Biochemist: The target is a nuclear transport factor 2 family protein from Micrococcales: MTTTRTPEEVFAHHGQTLGGEDLEGIISDYADDAILIVQGKVYRGKDGARQVFIQLLSDVPQAQWELETVFADDVLYLGWKATGGGRKVENGVDTFIFADGMIRVQTVVYTVQPA

The starting nanobody, numbered sequentially, is: QVQLQESGGGLVQAGGSLTLSCAVSGLIDSVKDVGWFRQAPGKEREFVAAIWWDVRITYYTDSVKGRFTISRDNAKNTVFLQMNSLKPEDTAVYYCAAGLKLYFGGNSKPENYDYWGQGTQVTVSS

In silico complex, binder last:
Amino acid sequence: MTTTRTPEEVFAHHGQTLGGEDLEGIISDYADDAILIVQGKVYRGKDGARQVFIQLLSDVPQAQWELETVFADDVLYLGWKATGGGRKVENGVDTFIFADGMIRVQTVVYTVQPA
Amino acid sequence: QVQLQESGGGLVQAGGSLTLSCAVSGLIDSVKDVGWFRQAPGKEREFVAAIWWDVRITYYTDSVKGRFTISRDNAKNTVFLQMNSLKPEDTAVYYCAAGLKLYFGGNSKPENYDYWGQGTQVTVSS
């Protein structure tokens, strides 16, 4: 049994920390050389991830999340909806690429609407 | 179709423990999450705990945190609810339910689950 987290284990921790709005916990899953592409803009590393999740938690604070996941080896397709803070997202789509028990690449597209 | 069968209910004294089991069968590849709900007489069905089928995310309603543990047997497609430090307020019919999508944040709702078991009675005496 390997001690390196699987993609599923990393995503599980990501969901727990996101649901608890634990920003440092969220960031801890990102590789130092991670690439995040959010709404067509590039963010890099843990500092980039911090900027991304500060914005997301502000967009839909204390959200309830609905997820659809498809795992294939080190790749995750994530469809998601969120409702929080009088706002909602009905069209969230992410792709994750995992490496070495960390999130290495993530793309994100979503639109915020009034709830 | 997904079928769910609860077992393990019964009568227990306050402070005691019970383990509930939920056997999951049928099209189990489509199952994403399994949860436990309970319904006391005259009350609405309320969320107790859930576990994601493929990963080990668990979450609980506040009143059972630290007392109840949900788990899954990898080999037998069975979900367990270990209930410790039981209180008379835990008396209810306990239902397991399977969902085809994942939810988190806040308490899960019965509407989020697609398949339901028949229920098992838990009675906690003082």

Structural biologist: All structures and effects here come from computational prediction, not measurement.

Biochemist: What do R56G and G105N do to the binder?

Structural biologist: Together they are predicted to be beneficial, and the variant becomes the parent. Position 56, in CDR2, has no stable contact before or after. In CDR3, G105 grazes the target's A63 and Q64, whereas N105 brushes its Q16. Such faint contacts don't explain the gain.

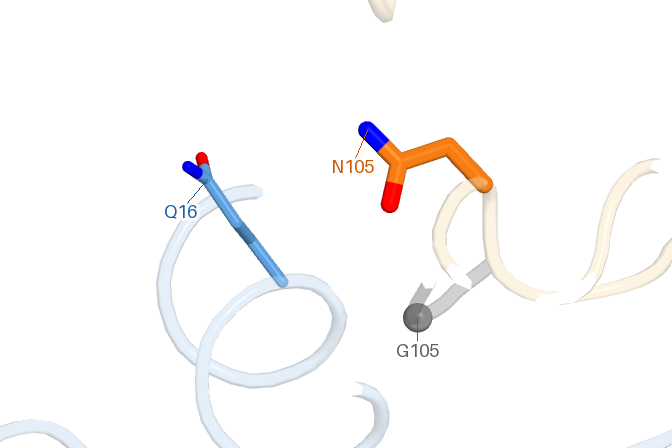
G105N beside target Q16, with the old binder overlaid on the new pose, the old side chain gray, the new one orange and target residues blue. Here and below, any dashes link polar atoms that lie close in one sampled model; a bond that most other predictions lack is treated as absent in the text.

Biochemist: Next come F104L, N105F and N107I, all in CDR3.

Structural biologist: That is a large predicted loss, so the parent stays. The binder's F104 lies against target F11, G15, W65 and L67, with a backbone hydrogen bond to W65, while N105 and N107 contribute little contact. The variant cannot be placed reliably, so its new contacts and the change responsible are unknown.

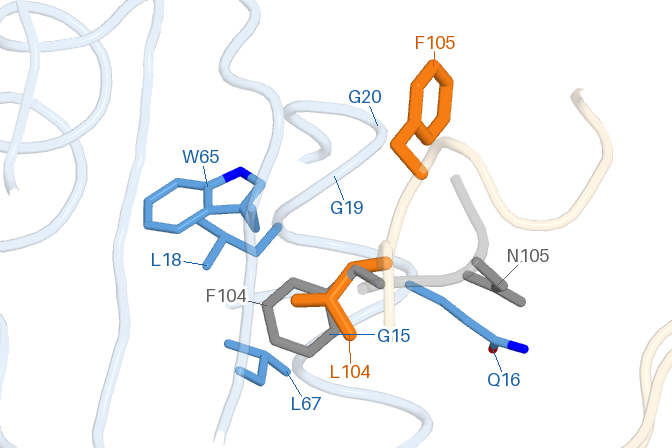
F104L and N105F near target G15, Q16, W65 and L67.

Biochemist: What about I57Y with K101L?

Structural biologist: This is expected to be a much weaker binder, and is dropped. In the parent, I57 in CDR2 rests on the target's helical E8 and A12, and K101 in CDR3 forms a salt bridge with its E66. No credible complex emerges. Tyrosine may crowd the helix, and leucine cannot pair with glutamate.

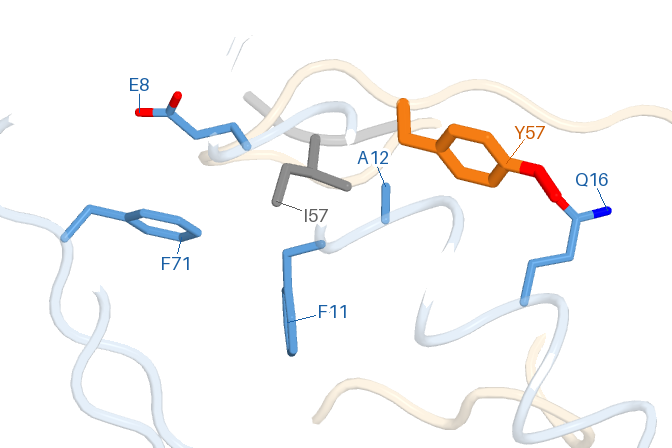
I57Y with target E8, F11, A12 and Q16.

Biochemist: And W52F with L102M?

Structural biologist: The pair is predicted to impair binding severely, and is discarded. The binder's W52, in CDR2, covers target F11 and L67. Its L102, in CDR3, also meets L67, through packing and a backbone hydrogen bond. Both replacements are hydrophobic, yet the pose becomes uncertain, suggesting that shape matters at one or both sites.

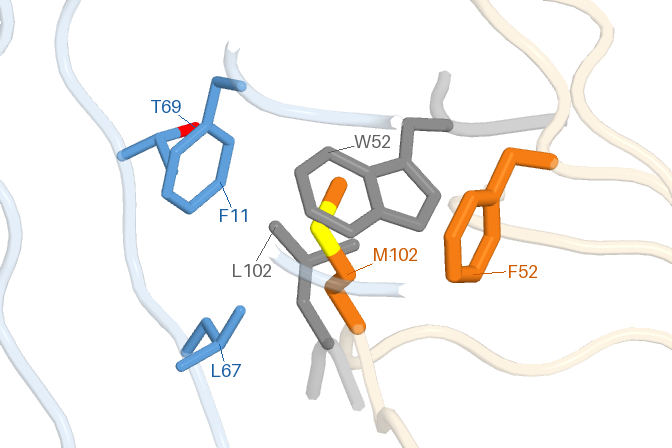
L102M and W52F around target F11, L67 and T69.

Biochemist: How do N105R and N107L fare?

Structural biologist: They are predicted to be strongly deleterious, and the parent stands. Its N105 only skims target Q16, and N107 has no steady partner, so lost contacts hardly explain why the variant has no dependable pose. The loop's conformation might be disturbed.

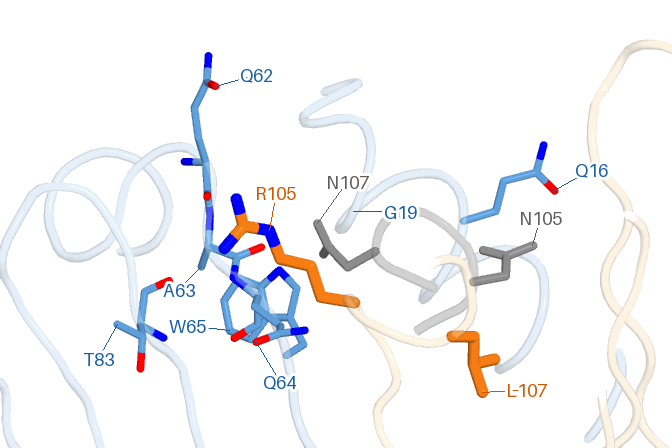
N105R and N107L, overlaid on the parent's pose, near target Q16, G19 and Q64.

Biochemist: Suppose the changes are W52V and Y103S.

Structural biologist: That variant is predicted to bind far more weakly, and is set aside. The parent's W52 sits on target F11 and L67, and its Y103 lies along the strand residues Q64 and E66. The new arrangement is unresolved, but shrinking both aromatics plausibly removes too much packing surface.

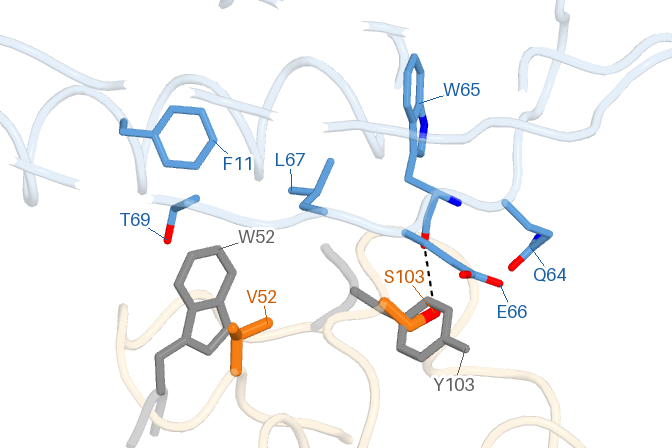
Y103S and W52V with target F11, Q64, E66 and L67.

Biochemist: What happens with K101R and N112G?

Structural biologist: A large predicted loss leaves the parent in place. Its K101 pairs with target E66, and N112, in CDR3, just reaches Q64. No trustworthy pose remains, although arginine keeps the charge. Its bulkier tip may fit poorly, or glycine may loosen the loop.

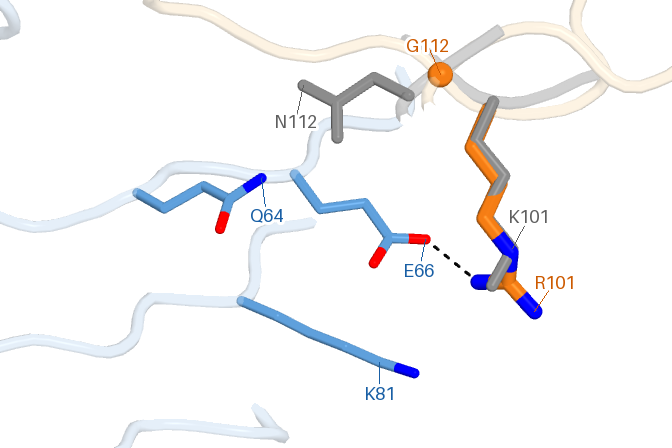
K101R and N112G near target Q64, E66 and K81.

Biochemist: The next step combines I28T, F104V and S108D.

Structural biologist: It is predicted to improve binding and becomes the parent. Binder positions 28, in CDR1, and 108, in CDR3, make no lasting contact either way. V104 gives up phenylalanine's contacts with target F11 and L67, but keeps G15, W65 and the backbone hydrogen bond.

The pose shifts: the binder's I57 gains target Q16 and its K109 hydrogen-bonds to Q64, while its W52, V55 and I57 leave F11, F71 and E8, respectively. Valine may let the loop settle differently, though no change is isolated.

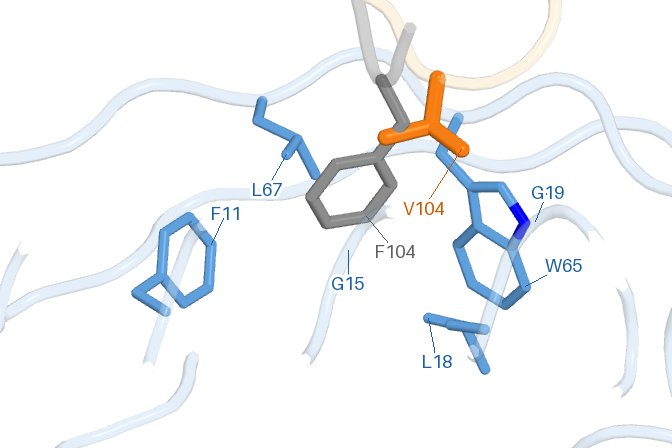
F104V among target F11, G15, W65 and L67.

Biochemist: What if V104F and N105G restore those starting residues?

Structural biologist: That is expected to be a weaker binder, so V104 and N105 stay. F104 reaches more of the target, adding F11, L18 and L67. But the parent's N105 now lies against target G19 and hydrogen-bonds to the backbone of G19 and A63, whereas glycine only grazes G19.

The pose moves again, and among other rearrangements the binder's N112 replaces K109 as the partner of target Q64. The extra hydrophobic contact apparently cannot offset what is lost.

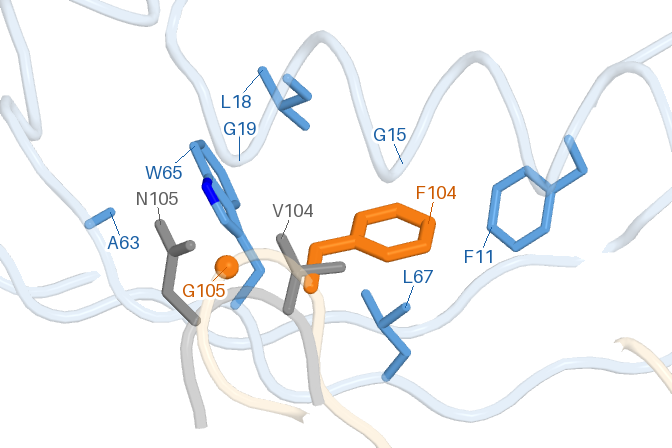
V104F and N105G with target F11, L18, G19, A63 and W65.

Biochemist: How about D33A with I57L?

Structural biologist: This is a predicted gain, and both are carried forward. Binder position 33, in CDR1, has no persistent contact as either residue. I57 touches target A12 and Q16; L57 keeps A12, and the binder's V55 now meets A12 too. Leucine may seat CDR2 better on the helix, or removing the aspartate may help indirectly.

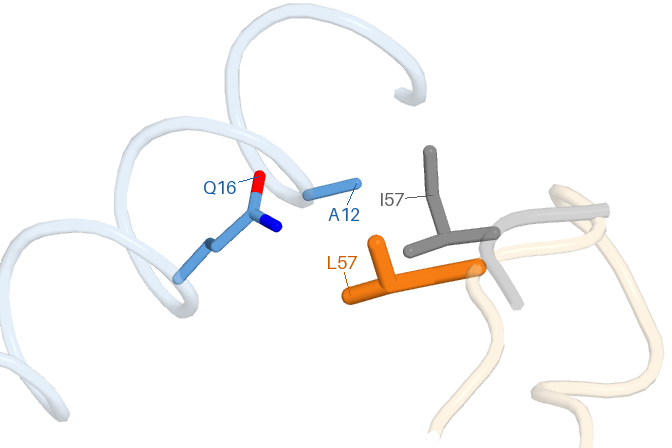
I57L beside target A12 and Q16.

Biochemist: And G106S alone?

Structural biologist: The variant is predicted to bind more tightly and takes over as parent. In CDR3, serine nestles against target Q64, which glycine scarcely reaches. Neighboring N105 also gains packing and a hydrogen bond involving backbone with Q64, while the binder's Y103 loses Q64 and its V104 loses G15. A small side chain may both add contact and steady this turn.

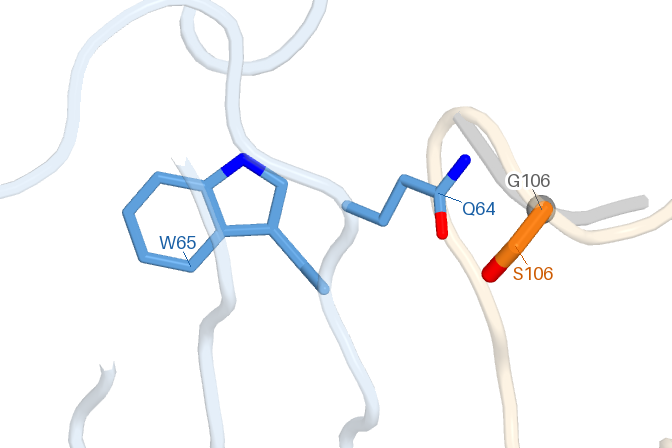
G106S next to target Q64 and W65.

Biochemist: What comes of L102T, N105T and S106L?

Structural biologist: They are predicted to be highly deleterious, and none is kept. In the parent, L102 holds target L67, N105 bonds to G19, A63 and Q64, and S106 leans on Q64. The variant's placement is unreliable. Threonine may be too short to substitute at 102 or 105, or leucine too bulky at 106.

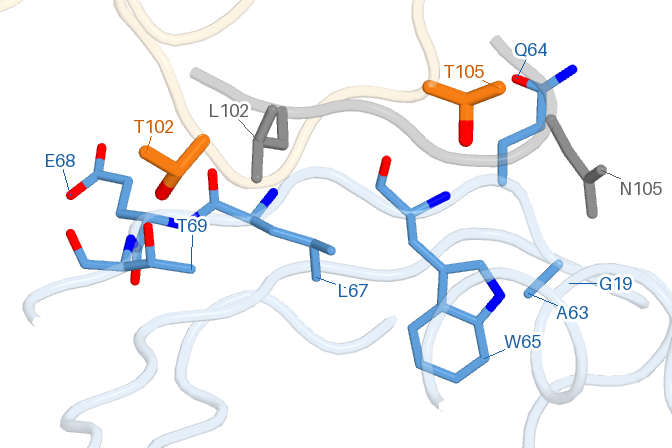
N105T and L102T, overlaid on the parent's pose, near target G19, A63, Q64 and L67.

Biochemist: What about L57Y and Y103L?

Structural biologist: They are predicted to impair binding greatly, so the parent remains. Its L57 here spans target A12 and Q16, but tyrosine retains only Q16. Y103 lies on target E66, whereas leucine merely skims W65 and E66, and the binder's K101 loses its packing against E66. The fit seems to loosen at both helix and strand.

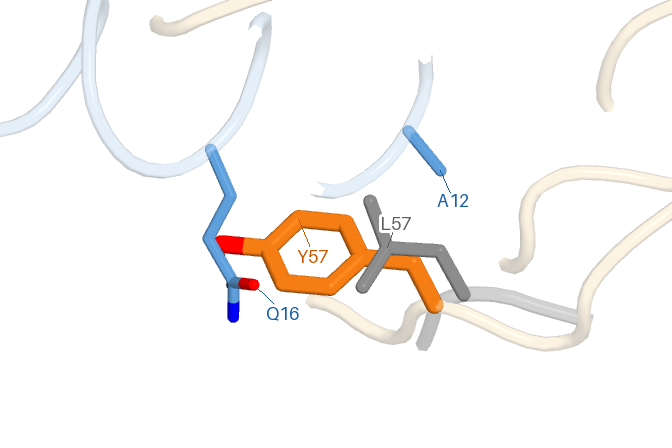
L57Y beside target A12 and Q16.

Biochemist: And L57V by itself?

Structural biologist: It is expected to be a far weaker binder, and leucine stays. Valine keeps target A12 but misses Q16. The binder's V55 also loses E9 and A12, and its L102 stops packing against L67. Since this is the sole change, side-chain reach at 57 appears to support the wider interface.

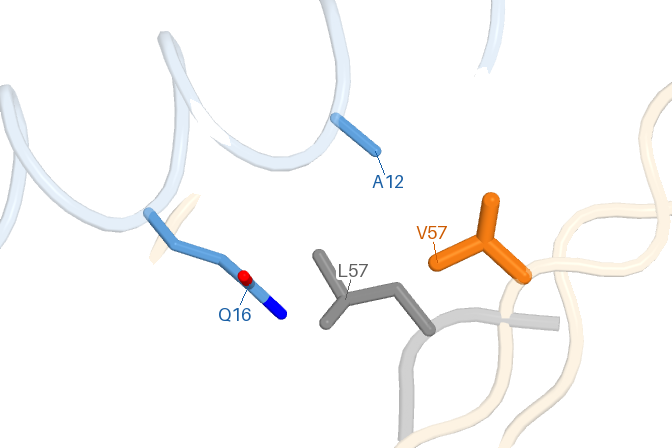
L57V with target A12 and Q16.

Biochemist: What do W52L, V55L and K101N do?

Structural biologist: They bring a large predicted loss and are not adopted. The parent's W52 touches target A12, V55 fits against E8, E9 and A12, and K101 forms salt bridges with E66 and E68. No convincing complex results. Reshaping CDR2 may spoil its fit, and asparagine lacks the charge those glutamates attract.

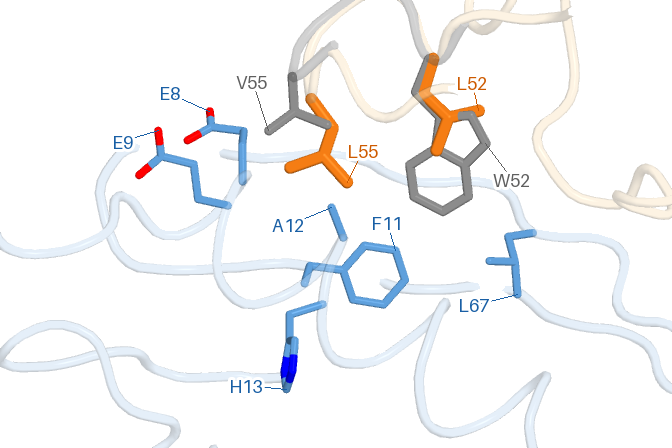
V55L and W52L, overlaid on the parent's pose, near target E8, E9, F11 and A12.

Biochemist: Which design is best overall?

Structural biologist: The one from the G106S step, carrying I28T, D33A, R56G, I57L, F104V, G105N, G106S and S108D. It is predicted to bind far more tightly than the start, with moderate confidence in its interface: QVQLQESGGGLVQAGGSLTLSCAVSGLTDSVKAVGWFRQAPGKEREFVAAIWWDVGLTYYTDSVKGRFTISRDNAKNTVFLQMNSLKPEDTAVYYCAAGLKLYVNSNDKPENYDYWGQGTQVTVSS

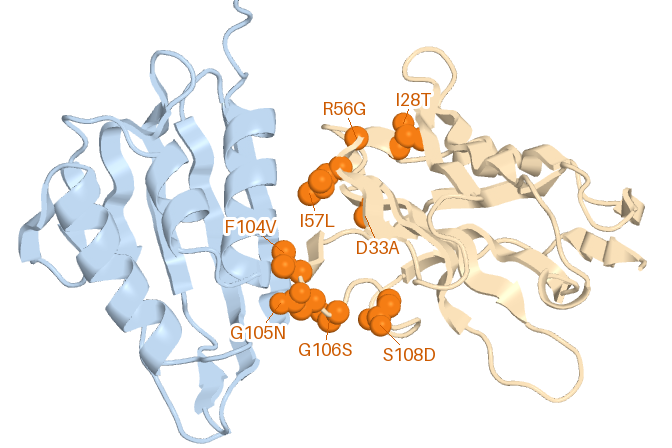
The final complex, with the target pale blue, the binder pale orange and side chains differing from the start as orange spheres.

Biochemist: So what does this target want from a binder?

Structural biologist: The predictions favor hydrophobic CDR2 residues, W52, V55 and L57, on the target's helix around A12. Along its strand, they favor CDR3 backbone hydrogen bonds from L102 to L67 and V104 to W65, with lysine at 101 for the target's E66 and E68 and tyrosine at 103 against E66. Nearby, they favor compact polar residues: N105 for the target's G19 and A63 backbone, and S106 against its Q64, which the binder's K109 also hydrogen-bonds.

The clearest thing to avoid is shortening 57 to valine. Tyrosine at 57, bulky residues at 105, and replacements of W52, K101, L102 or Y103 also look unfavorable, but each appears only alongside other changes, so those warnings are less certain.